Interviewer: The target is small ribosomal subunit protein eS12A from Schizosaccharomyces pombe.

Its sequence: MSEQGDQIEQVDVVEEVEVEAAAPETVSVEDALKEVLKRALVHDGLARGIREASKALDRRQAHLCVLCESCDQEAYVKLVEALCAESETPLIKVADPKVLGEWAGLCVLDRDGNARKVVGCSCVAVTDYGEDSAALQKLLESFSA

The starting minibinder: QFSLAERLAVRYMRMVLRRYPDLSKENFERFLRRIHEYSEAELASPGMEQQMLAIARELEANQ

The predicted pose of the binder on its target:
Amino acid sequence: MSEQGDQIEQVDVVEEVEVEAAAPETVSVEDALKEVLKRALVHDGLARGIREASKALDRRQAHLCVLCESCDQEAYVKLVEALCAESETPLIKVADPKVLGEWAGLCVLDRDGNARKVVGCSCVAVTDYGEDSAALQKLLESFSA
Amino acid sequence: QFSLAERLAVRYMRMVLRRYPDLSKENFERFLRRIHEYSEAELASPGMEQQMLAIARELEANQ
């Protein structure tokens, strides 16, 4: 009487490769962008706001453009997109102008390091990445893919 | 990929950035809003370049 239920006779095919959890080592593109902007800010490598960013793009001094897609700025979005295409500058879109403002340093930090009094920002151009970093390499790889 | 209106708007935007480098952030944004008051046909019309420069000149004079 075989009530053990051990009826599997070498049917367990063990996957020769078990590398499906490689995602944990990935810094998200968003996290990489945050770090890249932080490093650029320290090196005075950010043109913040649509006027400064557009000027940097027109002069071909921008290596990256970050643009907020808000309904309030739809007219500016198309113009910046066209300007980036003309200057062959990579463009990353973000959803929230307050988040971009915080990452670009348009805020006051409290004693716990939390952002306060964040000024929203619709457009930032990076003119100097500053020091090389894993975040920068991650971000640049996303443009190639 | 971009419409004629979009290409003309970028041309006028770049023209003002180059001719009026001291235009304030606020007035540059006002200039961009003024571009969107025009139709594609108006943006392509003879004399529109001079109209855009006149708008930018007026904005600069008021800052």

Designer: Every structure and binding effect here is computed rather than measured.

Interviewer: Is binding enhanced by the binder swaps F2I/F28E/R33T?

Designer: No, it is predicted to be greatly diminished. Originally F2 rests against target E81, A82 and A85, F28 against target I50 and R51, and R33 grazes target Q73 and Y76. The variant cannot be placed reliably. Charge in place of a packed ring may be costly, but no swap is isolated.

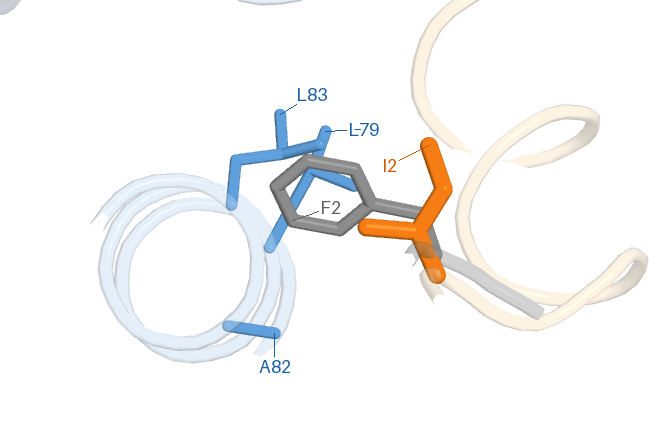
F2I near target L79, A82 and L83, with the old binder laid onto the new pose, the old side chain gray, the new orange and target residues blue. The close-ups each come from a single predicted structure, whose polar contacts are dashed; only those that persist from model to model count as bonds in the text.

Interviewer: With K25D, would the binder hold on more firmly?

Designer: No, less firmly, by prediction. K25 skims target R51, whereas D25 sits near target E52, and in this arrangement their negative charges may repel. Binder M13 and R14 also lose target L83.

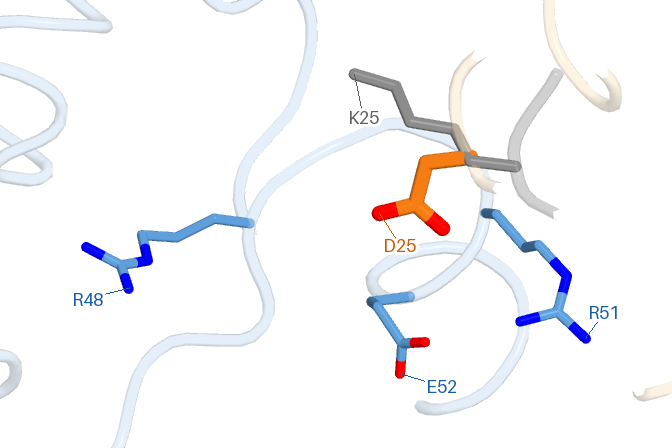
K25D with target R48, R51 and E52.

Interviewer: Is binding gained or reduced with F28Y?

Designer: Probably reduced, though the prediction is uncertain. This helix 2 ring keeps target R51 and gains a hydrogen bond to target S54, but leaves target I50. The polar bond may not repay the lost hydrophobic packing.

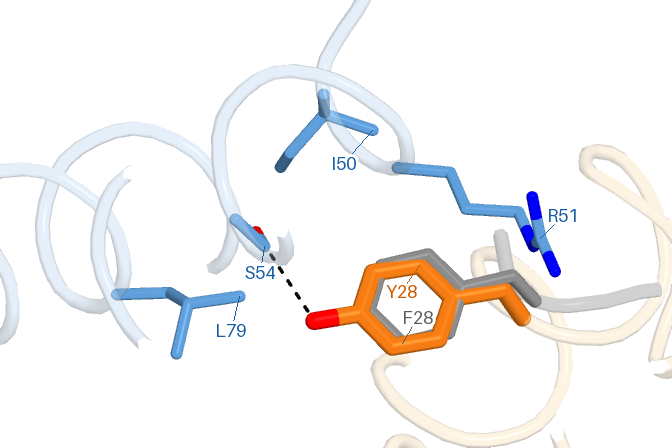
F28Y with target I50, R51, S54 and L79.

Interviewer: Is complex formation favoured or disfavoured by E29L/R33Q/E60A?

Designer: Strongly disfavoured in the predictions, so the starting design remains the incumbent. L29 still meets target I50 but lacks E29's backbone hydrogen bond to target Y76. Q33 and binder L32 lose that tyrosine too, while position 60 is off the interface. Uncovering the tyrosine may be the cost.

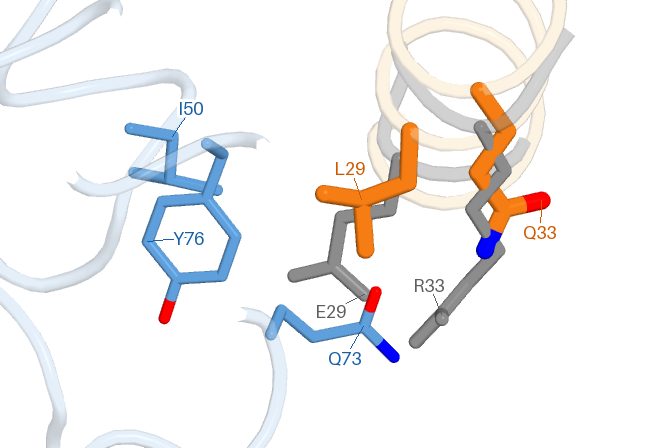
E29L/R33Q with target I50, Q73 and Y76.

Interviewer: Tell me what H36V/G47E does to affinity.

Designer: It raises predicted affinity, making this the incumbent. In helix 2, H36 lies against target A75 and L79, while V36 keeps only the alanine. Position 47, in helix 4, has no lasting contact. A compact nonpolar side chain may suit that hydrophobic patch, though either swap could be responsible.

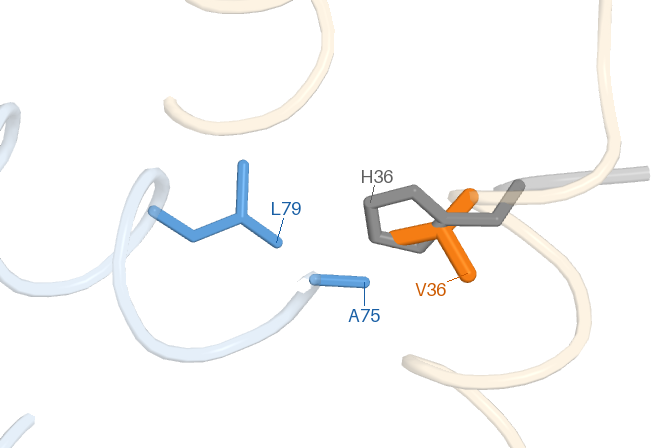
H36V with target A75 and L79.

Interviewer: Does R19K/K25D/E42M enhance binding over that incumbent?

Designer: No, modelled binding is diminished. D25 turns a glancing contact with target R51 into a salt bridge, but again approaches target E52, and binder F2 loses target A85. Positions 19 and 42 lie outside the interface. A new salt bridge does not guarantee a gain.

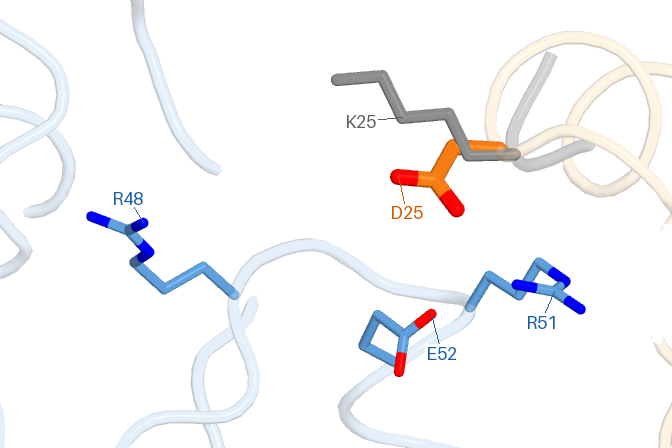
K25D with target R48, R51 and E52.

Interviewer: Would K25W give a firmer hold?

Designer: No, a much weaker one is expected. Lysine only brushes target R51, yet with tryptophan no dependable complex emerges. The start of helix 2 may lack room for so large a ring.

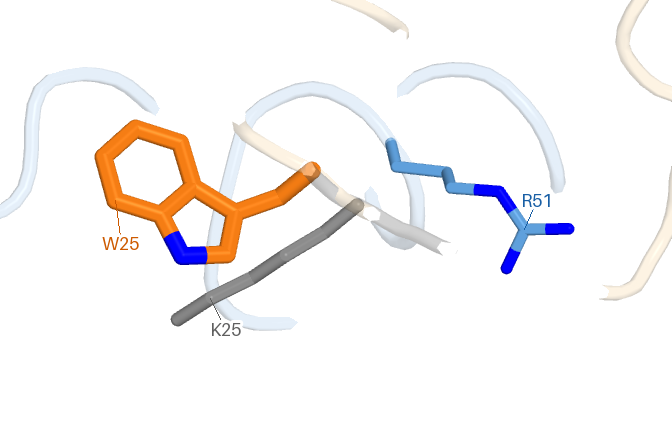
K25W with target R51.

Interviewer: Is binding gained or reduced with L17W?

Designer: Sharply reduced, as computed. L17, in helix 1, fits against target S54, and the tryptophan variant finds no convincing placement. Leucine plausibly fills a space too shallow for an indole.

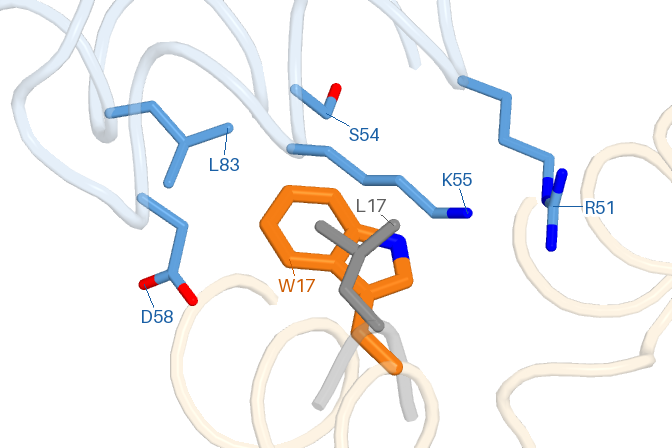
L17W with target R51, S54, K55, D58 and L83.

Interviewer: Does S24T/K25D/P46E favour or disfavour the complex?

Designer: The prediction slightly favours it, and all three swaps carry forward. Loop residue 24 still grazes target R51, D25 now lies lightly along target R48 through E52, and position 46 makes no regular contact. Binder E29 trades its backbone hydrogen bond to target Y76 for packing. Since K25D alone fares worse on the starting design, its effect may depend on its company.

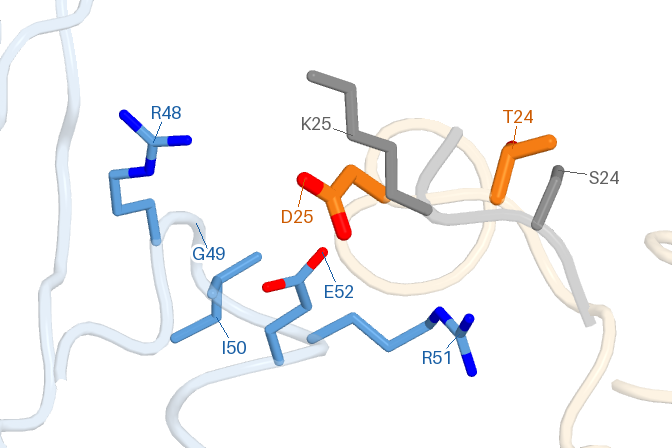
S24T/K25D with target R48, G49, I50, R51 and E52.

Interviewer: What does L8I do to affinity?

Designer: It raises computed affinity slightly and joins the incumbent. Neither side chain at this helix 1 position engages the target, but binder D25 and R33 gain hydrogen bonds to the backbone of target R51 and D72, respectively. The helices may settle a little differently.

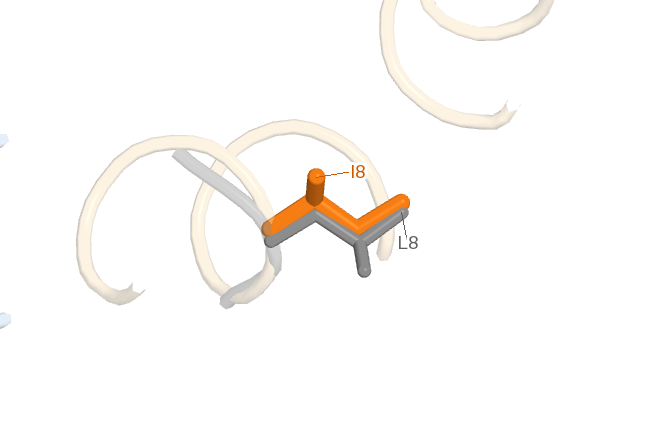
L8I, with no target residue close enough to draw.

Interviewer: Is binding enhanced by M48G?

Designer: Yes, slightly, in the prediction, so it stays. This helix 4 position is off the interface before and after, and the contacts do not explain the gain.

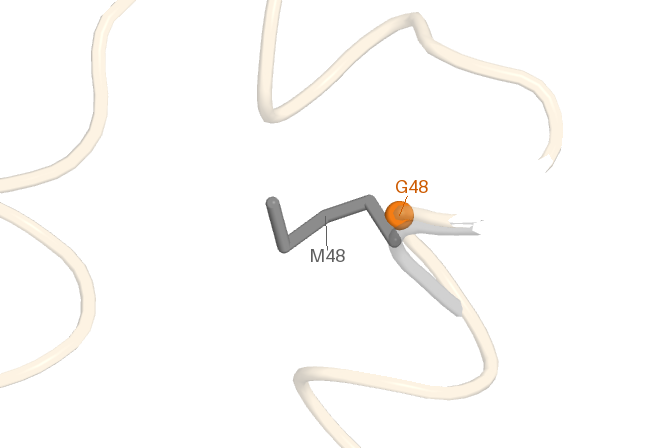
M48G, with no target residue close enough to draw.

Interviewer: Would the binder grip more firmly with V10M?

Designer: No, far less firmly, as modelled. V10, in helix 1, nestles against target L79, A82 and L83. Methionine leaves the first of those and reaches target E86, while binder R18 loses its salt bridge to target D58. The longer chain may disturb how the helix sits.

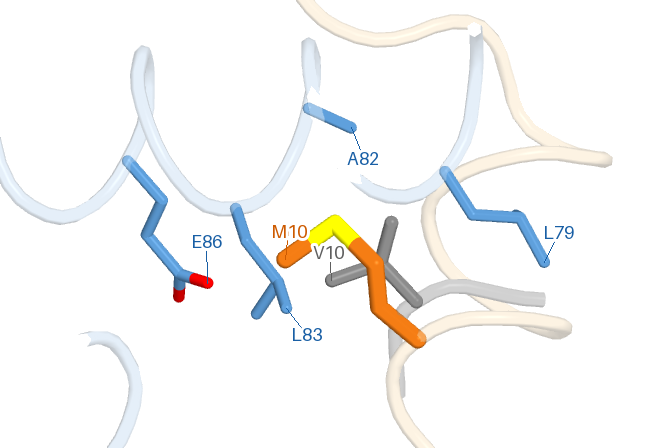
V10M with target L79, A82, L83 and E86.

Interviewer: And with V10I, is binding gained or reduced?

Designer: Predicted binding is greatly reduced. Isoleucine keeps target L79 and A82 but exchanges target L83 for E86. It is only one carbon larger than valine, which suggests that exact fit matters here as well as hydrophobicity.

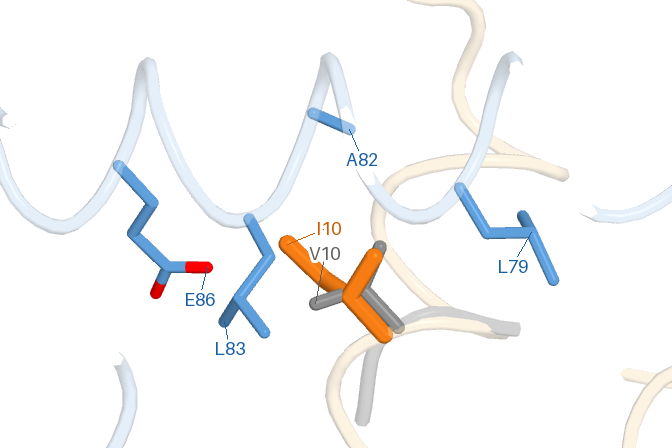
V10I with target L79, A82, L83 and E86.

Interviewer: Is complex formation favoured by the reversal T24S/D25K?

Designer: It is disfavoured in the predictions. In the incumbent, D25 lies against target G49 and R51 and hydrogen-bonds to the backbone of target I50 and R51. Lysine merely brushes that arginine, as residue 24 does either way, and binder P21 and L23 lose their backbone bonds to it. Aspartate can accept hydrogen bonds from backbone amides and lysine's side chain cannot, which may matter in this setting, though both swaps come together.

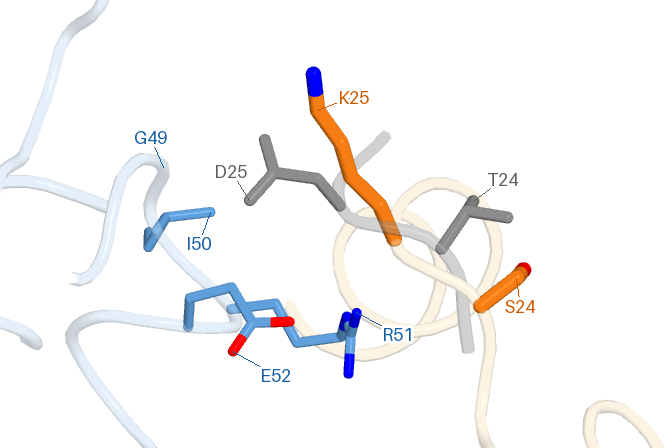
T24S/D25K with target G49, I50, R51 and E52.

Interviewer: Tell me what F2I/M13S/V36M does to affinity.

Designer: It lowers expected affinity steeply. F2 covers target E81, A82 and A85, whereas I2 hardly reaches target A82. S13 still meets target L79, but M36 keeps only target A75, giving up valine's contacts with target Y76 and L79. Binder V10 also loses target A82 and L83. Poorer packing along this target helix is a likely cause, with no single swap identifiable.

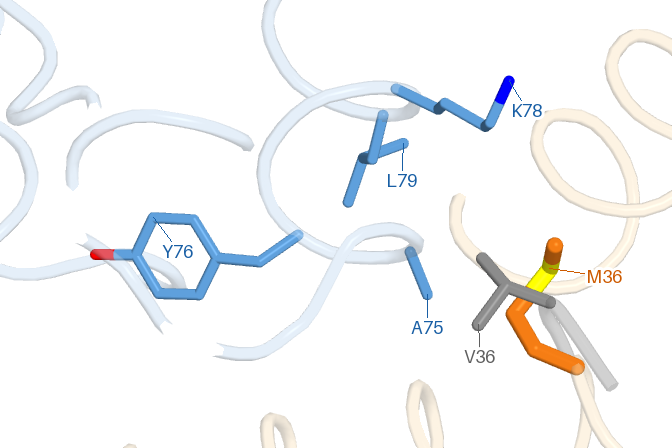
V36M with target A75, Y76, K78 and L79.

Interviewer: Does F2M/A9M/V10S enhance binding?

Designer: No, computed binding is severely diminished, with no trustworthy arrangement of the complex. In the incumbent, F2 lies on target E81, A82 and A85, A9 on target L79, and V10 on target L79, A82 and L83. Losing a ring, adding bulk or putting a hydroxyl on that hydrophobic surface could each contribute.

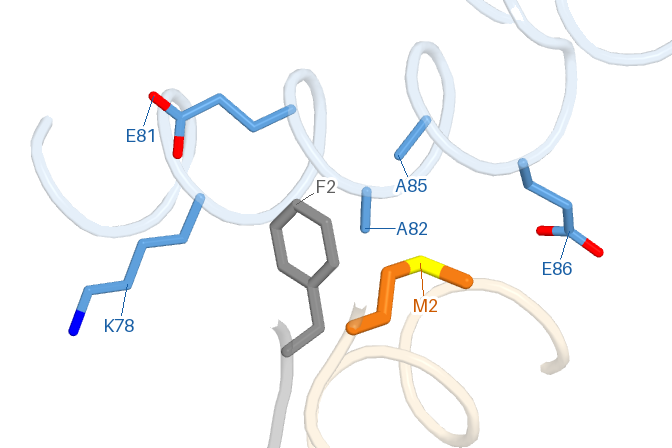
F2M with target K78, E81, A82, A85 and E86.

Interviewer: Would V10I/E40F/A41K make the hold firmer?

Designer: No, the predicted hold is much weaker. I10 keeps target A82 and L83 but loses target L79, and positions 40 and 41, in helix 3, stay clear of the interface. Given its round alone, V10I could be enough to explain this.

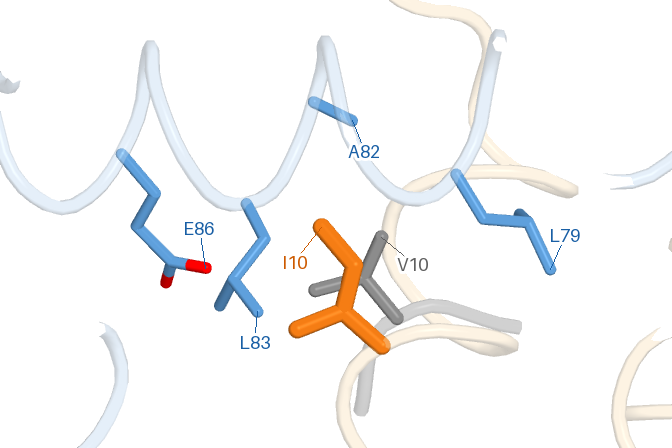
V10I with target L79, A82, L83 and E86.

Interviewer: Is binding gained or reduced with A9G?

Designer: Slightly gained, by prediction, and this becomes the incumbent. A9, in helix 1, presses on target L79, which glycine scarcely reaches. Binder L32 and I35 now meet that leucine, although binder R14 loses target L83. Removing the methyl group may let helix 2 close in.

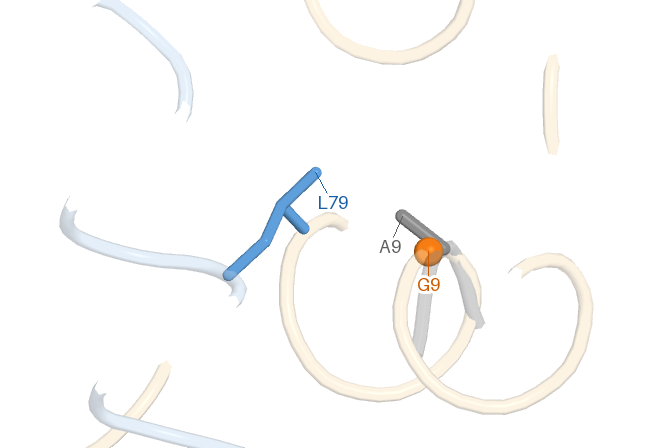
A9G with target L79.

Interviewer: Is the complex favoured or disfavoured by R14N/L17W/L32K?

Designer: Heavily disfavoured, as modelled, with no reliable placement. In the incumbent, R14 forms salt bridges with target D58 and E86, L17 sits on target S54 and K55, and L32 on target Y76 and L79. L17W is damaging alone, and losing the bridging charge or putting lysine on a hydrophobic patch may add to that.

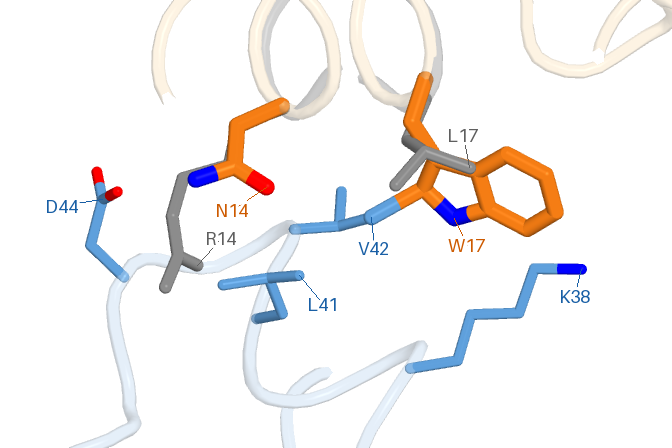
R14N/L17W near target K38, L41, V42 and D44, with the old binder laid onto the new pose.

Interviewer: Which design is best overall?

Designer: The incumbent carrying L8I/A9G/S24T/K25D/H36V/P46E/G47E/M48G. Though most steps are slight, it is predicted to bind far better than the start, with a confidently modelled interface.

Its sequence: QFSLAERIGVRYMRMVLRRYPDLTDENFERFLRRIVEYSEAELASEEGEQQMLAIARELEANQ

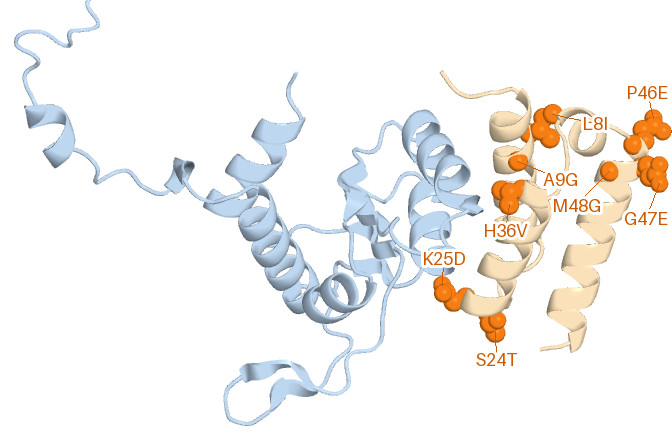
The whole final complex, with the target pale blue, the binder pale orange and side chains that differ from the start as orange spheres.

Interviewer: What does this target want from a binder?

Designer: The predictions favour closely fitted nonpolar side chains along the target helix spanning A75 to E86. Binder F2 supplies a ring over target E81, A82 and A85, and V10 a small branched chain against target A82 and L83. Binder M13, L32, I35 and V36 surround target L79, with glycine slightly preferred to alanine at binder position 9.

On the other target helix, they favour phenylalanine at binder 28 against target I50 and R51, and leucine at binder 17 against target S54 and K55. Polar contacts complete the interface. Binder R14 and R18 pair with target D58, the former also with target E86, while binder E29 and R33 cover target Y76. The backbone of binder P21 and L23 holds target R51, and aspartate at binder 25, alongside T24, appears useful when it reaches the backbone of target I50 and R51.

They argue against enlarging binder V10, against tryptophan at binder 17 or 25, and probably against tyrosine at binder 28. Combinations that put charged or polar side chains at the packed positions, or that uncover target Y76, also fare badly, although the blame there cannot be assigned to one swap.